Side-chain changes in a minibinder against a class I SAM-dependent methyltransferase

The target is a class I SAM-dependent methyltransferase: MTLLTETSLEPFIALLKAQGRHAVLDVCCGPGDDGLRFVQAGIHYTGVDPFDGNVRYAMARRLSVSVAEPSRLPFAANTFPAVWAVQSLEGLTADQAEDVMRELERVAEPGAPIAVVLP

The starting minibinder is: SILDILKKLKDGGFKIIIYTKKEKVARKVKEKFKDADNVKVFYIENEKDYEKFQKAALSEAPNFIIFIPSDEELKNQ

Predicted starting complex, target first:
């Protein structure tokens, strides 16, 4: 089994704990699979996804999530000590990806780790 | 393009760790950014390579941790 098919979630959680970071924003969280893992690890979880169906599913799992576009996040600058955005760049043009990455950087606290996939 | 996005992050001074399982991606990104002190690239072939990446992510405290799964964009280069 390859490490890339298992996700990098556990190493990211370990990084957060080593840096004393106790909250995360999950951008394009889908139905909340990663959110359950963050919560089980004791990390305060906030998630967003652009699709209402995903958000309703994640809410039914008792995750704190809302509907939002990744290119216009409903949060103030410098709000989150960590950002998990591994599904946020799927299917985007280069310009769209830049807009998303600018928003990820904006809502992250200075020095906060931001995880993404460039598909 | 992937390289264009990475260039903008590099020029912005962000500390960036990139990892990939695609040899061509690792080679092209390493070559493009070999003179950049704020960009590190990890080619992952096995669990030992992944462990080296994990240790670097912890010790370097990067701003961006970037996985690049595909070499499709680089096929014709």

All structures and outcomes described here are computed predictions, and none rests on a binding measurement.

The first variant, K21Q+N63H, alters two binder loop residues: K21 lies against target L4, and N63 shares a backbone hydrogen bond with target I114. The modelled interface is essentially unchanged, and the starting design remains the incumbent, the design to beat. Q21 adds a hydrogen bond to the backbone of target L4, while H63 keeps the main-chain bond, which needs no side-chain atoms.

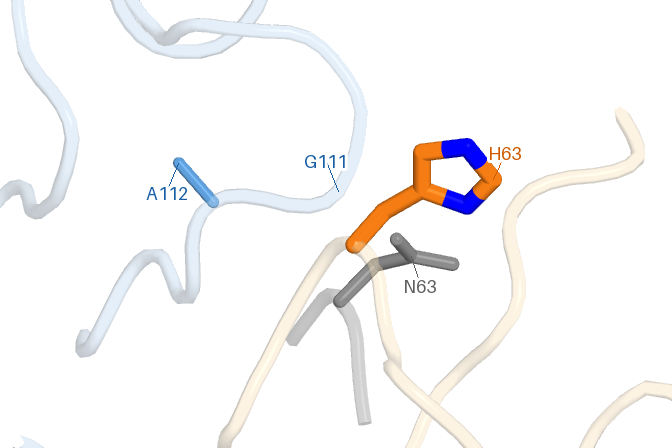
N63H near target G111 and A112, with the old side chain gray, the new one orange and target residues blue. Here and below, any dashes link polar atoms that lie close in one sampled model; the discussion ignores those that don't recur across predictions.

In F14I+Y19T+I65M, loop residue F14 starts against target E105, strand residue Y19 touches target L4 and hydrogen-bonds to target S8, and I65 meets target F12. Predicted binding diminishes sharply. M65 additionally reaches target L15, but I14 only grazes its partner and T19 has no stable one. Removing two aromatic rings may cost more than methionine returns.

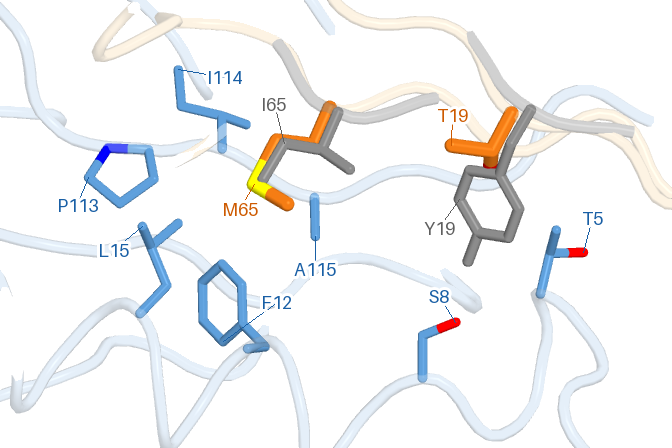
I65M and Y19T with target S8, F12, L15 and I114.

K8H+P69W replaces a first-helix lysine salt-bridged to target E98 and a loop proline resting on target V117 and P119. The modelled interface deteriorates badly. Histidine, shorter and mostly neutral, loses the salt bridge, and W69 lies against target L4 instead of the proline's partners. Either loss could be responsible.

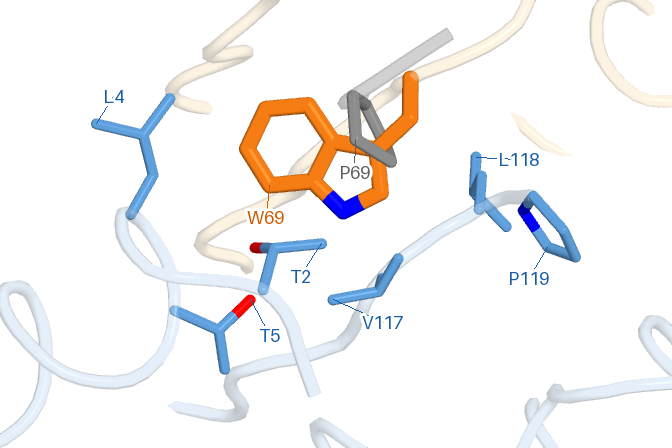
P69W with target L4, V117 and P119.

Y19S+F67W changes the tyrosine contacting target L4 and S8, along with F67, which touches target L4 and V117 from the binder's third strand. The modelled interface improves, and this variant becomes the incumbent. S19 makes no lasting contact, but W67 retains the backbone pairing with target V116 and L118, fits against target S8, W84 and A115, and hydrogen-bonds to the backbone of target T7. The indole's broad face and NH donor probably help, and serine may leave it room.

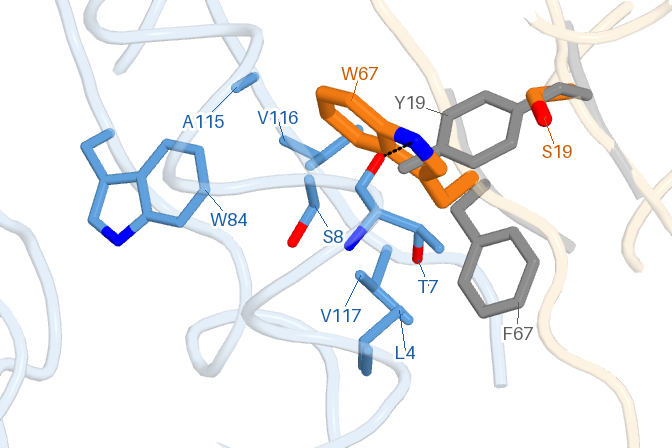
F67W and Y19S with target T7, S8, W84 and A115.

L6W+A57G+N63D involves helical L6 on target L118, helical A57 close to target L15 and Q19, and N63, paired with target I114. The combination is predicted to diminish binding greatly. Contacts hardly differ and do not explain this, although glycine generally destabilizes a helix.

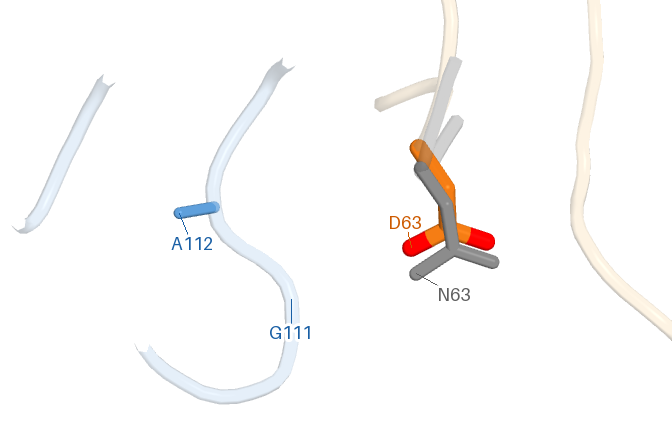
N63D near target G111 and A112.

Next comes Y50F+I65K. Y50, in the third helix, touches target T7 and P11 and hydrogen-bonds to the former's backbone, while I65 meets target F12. A large deterioration of the modelled interface follows. The binder shifts, F50 lies on target L4 and P11 without the hydrogen bond, and K65 moves to target L15. Placing a charge in this nonpolar patch is a plausible cause.

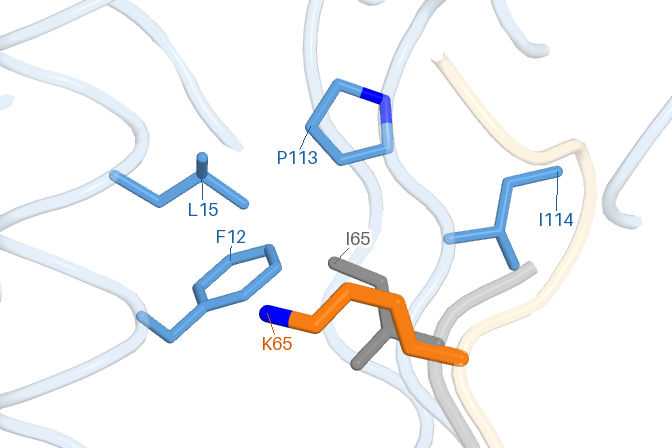
I65K with target F12, L15, P113 and I114.

Q54L+I66S+P69E alters helical Q54 on target P11, strand residue I66 on target V116 and L118, and P69 on target V117 and P119. Predicted binding falls steeply. L54 and S66 keep their partners, but the binder repositions and E69 turns to target L4. Serine probably covers the hydrophobic strand poorly, and losing proline may loosen the adjoining loop.

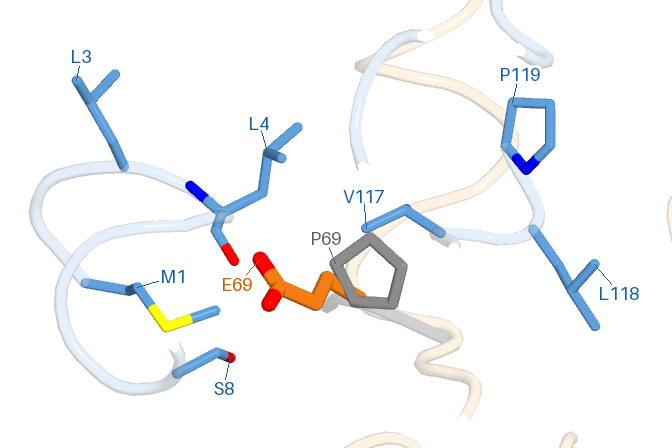
P69E with target L4, V117 and P119.

W67A+E72D exchanges the tryptophan lying on target S8, W84 and A115 and a loop glutamate that skims target L3. The modelled interface deteriorates severely. Strand pairing survives, but the binder moves, A67 contacts target E6 and T7, and D72 has no consistent partner. A methyl group presumably cannot fill the space the indole leaves.

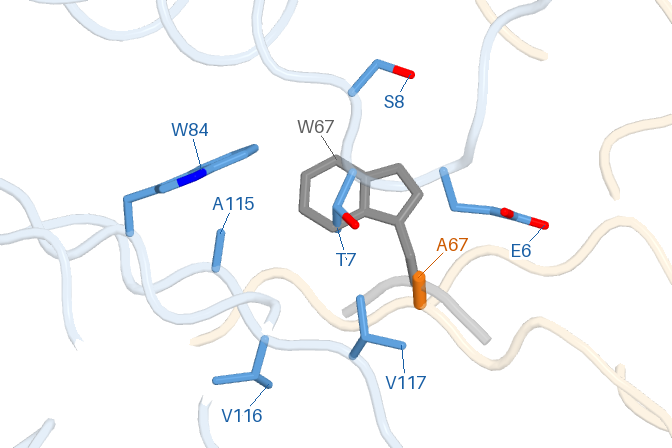
W67A with target T7, S8, W84 and A115.

In K8H+F64I+W67L, the changes fall on the salt bridge to target E98, the strand phenylalanine against target M101 and I114, and the tryptophan beside target W84. Binding is expected to diminish markedly. I64 keeps its partners, H8 touches target A94 with no salt bridge, and L67 meets target S8 and V117 but misses target W84 and the bond to target T7. Hydrophobicity alone may be insufficient at position 67.

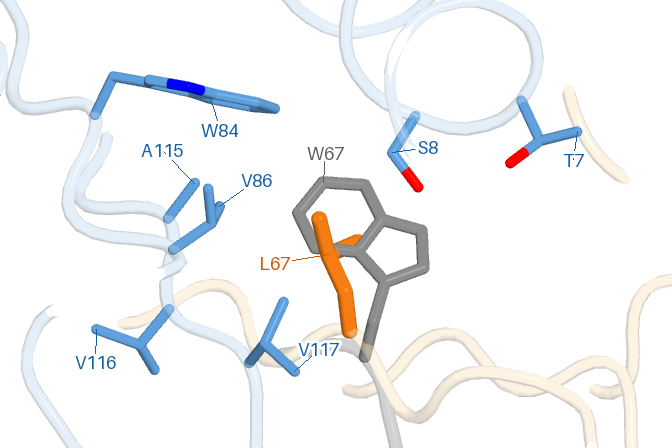
W67L with target S8, W84 and V117.

L9A+E72Q changes L9, which rests on target M101 from the first helix, and E72, at the fringe of target L3. The modelled interface is much poorer. A9 scarcely reaches the methionine, binder I5 loses it too, and Q72 makes no stable contact. Thinner hydrophobic cover over target M101 is the likeliest explanation.

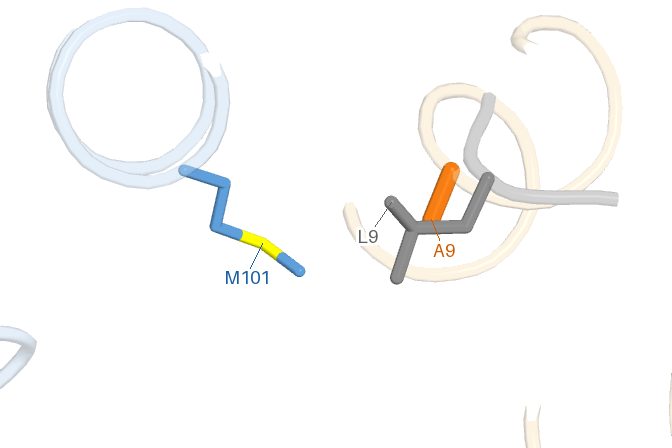
L9A beside target M101.

A57T+E73Q replaces the helical alanine near target L15 and Q19 and a loop glutamate hydrogen-bonded to target T7. Predicted binding diminishes, though less drastically than with the preceding variant. Q73 bonds instead to the backbone of target P119, and T57 gains no contact. The redirected loop or threonine's poor helix propensity could account for the decline.

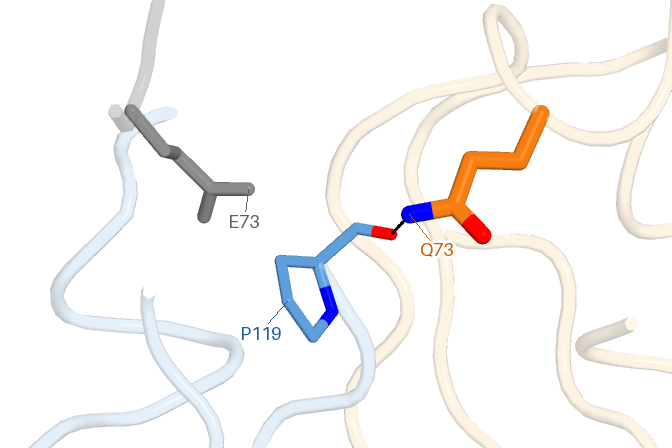
E73Q near target P119, with the old binder laid onto the new pose.

Y50R+F64K+W67P substitutes three aromatics: Y50 on target T7 and P11, F64 on target M101 and I114, and W67 on target S8, W84 and A115. The modelled interface deteriorates profoundly, and the binder cannot be placed reliably, so no new contacts can be read. Proline lacks the amide hydrogen used in strand pairing, and the two charges probably suit these largely nonpolar sites poorly.

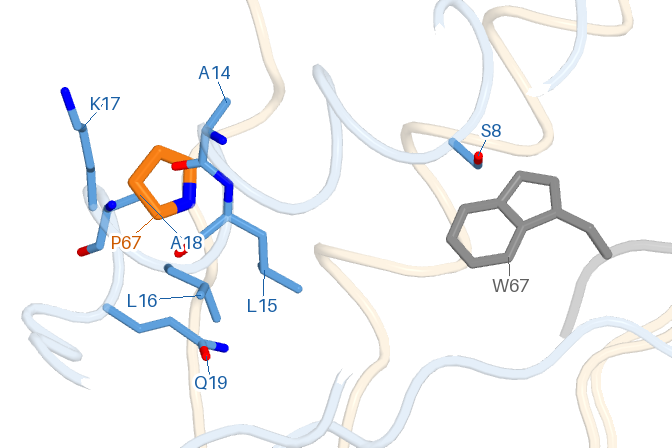
W67P, with the variant laid onto the earlier design's pose and target S8, L15, A18 and Q19 drawn.

L9Y+W67Q+I68V changes the leucine on target M101, the tryptophan on target W84, and a strand isoleucine just brushing target L118. A large drop in predicted binding results. Y9 holds the methionine and V68 engages target L118, but Q67 trades the indole's partners for target L4 and V117. That trade may be costly, as may the new approach of binder K8 to the like-charged target R102.

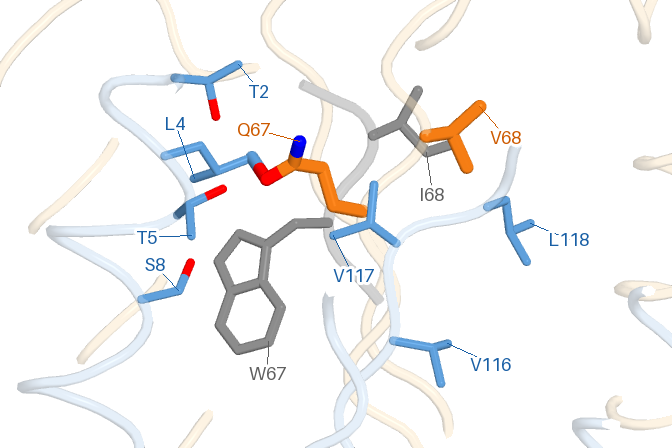
W67Q and I68V with target L4, V117 and L118.

In L6E+F14M+L58Y, the original residues are L6 on target L118, F14 on target E105, and third-helix L58 on target L15 and A18. The modelled interface deteriorates substantially. M14 keeps its partner and Y58 adds target A14, but E6 disengages and binder K8 again nears target R102. Glutamate is probably a poor substitute in a leucine-to-leucine contact.

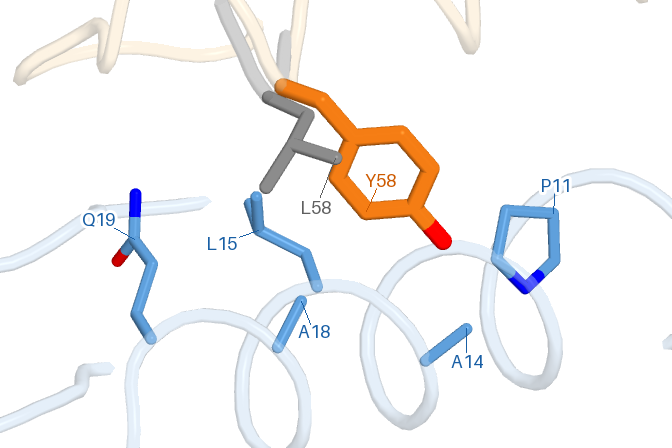
L58Y with target A14, L15 and A18.

E72M+N76Q+Q77M alters the binder's tail, where the original residues only skim target T2, L3 and L4. These changes are predicted to diminish binding greatly. M72 grazes target P119, which binder P69 loses, and Q76 and M77 find no steady partners. Binder W67 actually gains contacts, so the size of the decline is not readily explained.

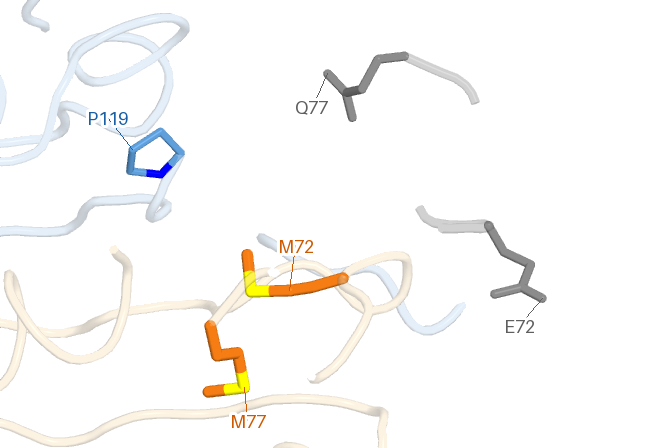
Q77M and E72M with target P119, the old binder laid onto the new pose.

F14I+L58M replaces the ring against target E105 and the leucine spanning target L15 and A18. The modelled interface suffers heavily. I14 nearly loses its partner, and M58 retains only target L15. Both variants containing F14I fare badly, suggesting that a short, branched side chain lacks the reach, though neither isolates the change.

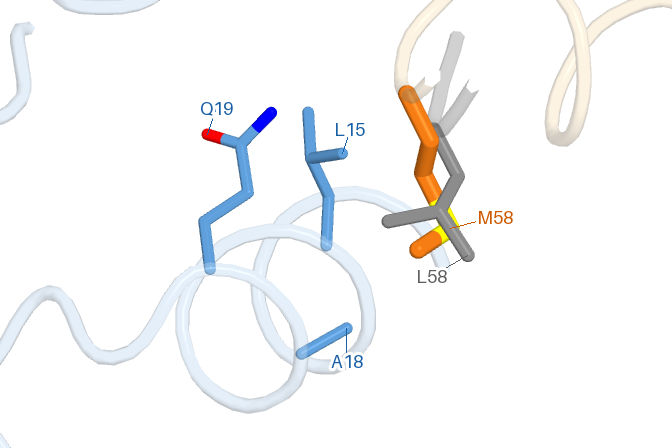
L58M with target L15, A18 and Q19.

I5L+Y50W involves first-helix I5, nestled among target A94, A97, M101 and L118, and Y50 on target T7 and P11. Predicted binding is far weaker. L5 gains target E98 but gives up target A94 and L118, while W50 keeps only target P11. Shape appears to matter even when chemical class is conserved.

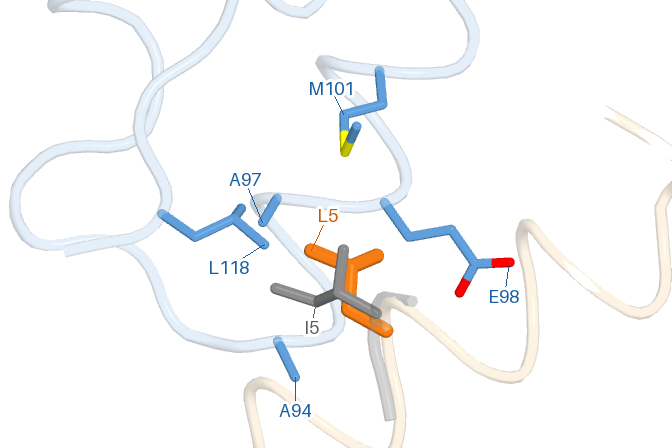
I5L with target A94, A97, E98, M101 and L118.

L9F+Y50F+Q77N changes the leucine on target M101, the tyrosine bonded to the backbone of target T7, and the terminal glutamine loosely adjoining target T2 and L4. The set is predicted to boost binding and becomes the incumbent. F9 reaches target L89 as well as M101, F50 stays on target T7 and P11, and N77 settles against target T2. Fuller hydrophobic packing by F9 may contribute. The hydroxyl of Y50 seems dispensable here, which points to I65K as the likelier liability in Y50F+I65K.

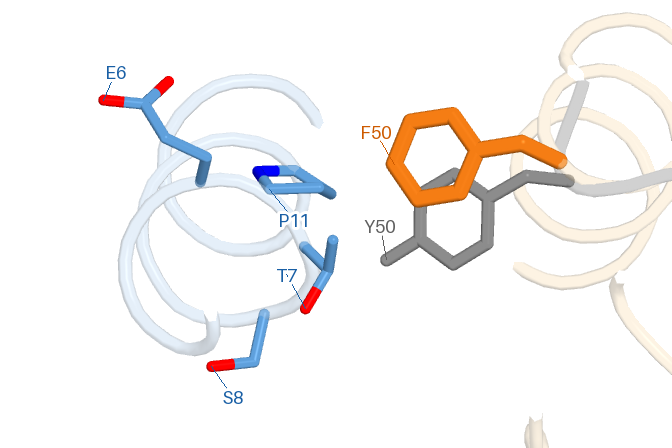
Y50F with target E6, T7, S8 and P11.

N63D+F64M+I68V acts in and beside the third strand, where N63 pairs with target I114, F64 lies on target M101 and I114, and I68 lightly meets target L118. The modelled interface deteriorates drastically, leaving no dependable placement from which to read contacts. Losing the ring at position 64 may unsettle the strand, but N63D and I68V each also occur in another poor variant.

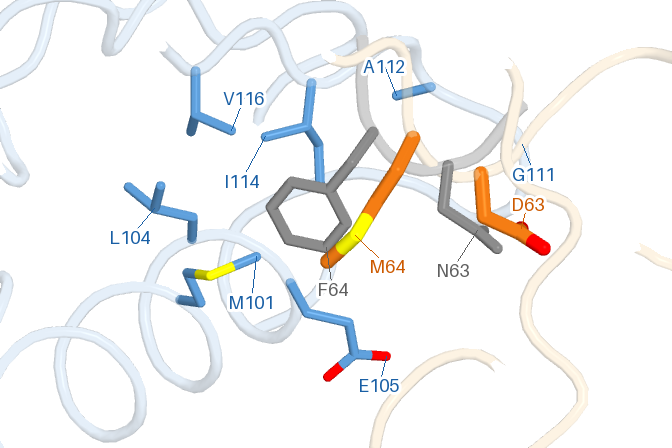
F64M and N63D with target M101, A112, I114 and V116.

The best design overall carries Y19S+F67W and L9F+Y50F+Q77N, and its confidently modelled interface is greatly improved over the start: SILDILKKFKDGGFKIIISTKKEKVARKVKEKFKDADNVKVFYIENEKDFEKFQKAALSEAPNFIIWIPSDEELKNN

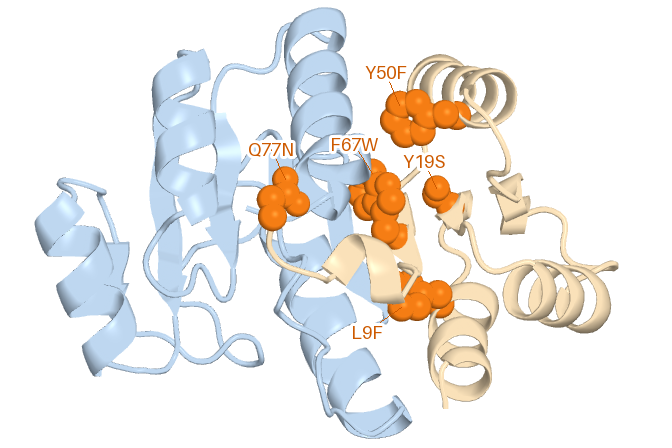
The whole final complex, target pale blue and binder pale orange, with side chains that differ from the start as orange spheres.

The predictions favor a binder whose residues 63, 65 and 67 pair through their backbones with target I114, V116 and L118. Pairing persists in many poor variants, so the side chains appear to matter as well: F64 against target M101 and I114, isoleucines at 65 and 66, and a tryptophan at 67, accompanied by a small S19, that reaches target W84 and bonds to target T7. Just beyond the strand, P69 covers target V117 and P119, and E73 bonds to target T7.

On one flank, the favored binder sets nonpolar I2, I5, L6, F9 and F14 over the patch around target L89, M101 and L118, with K8 salt-bridged to target D95 and E98. On the other, F50 and L58 follow the target helix from T7 to Q19. The predictions disfavor charges at hydrophobic positions, smaller residues at 9 or 67, proline in the pairing strand and loss of the rings at 14 and 64. Because every variant combines changes, each of these preferences remains an inference.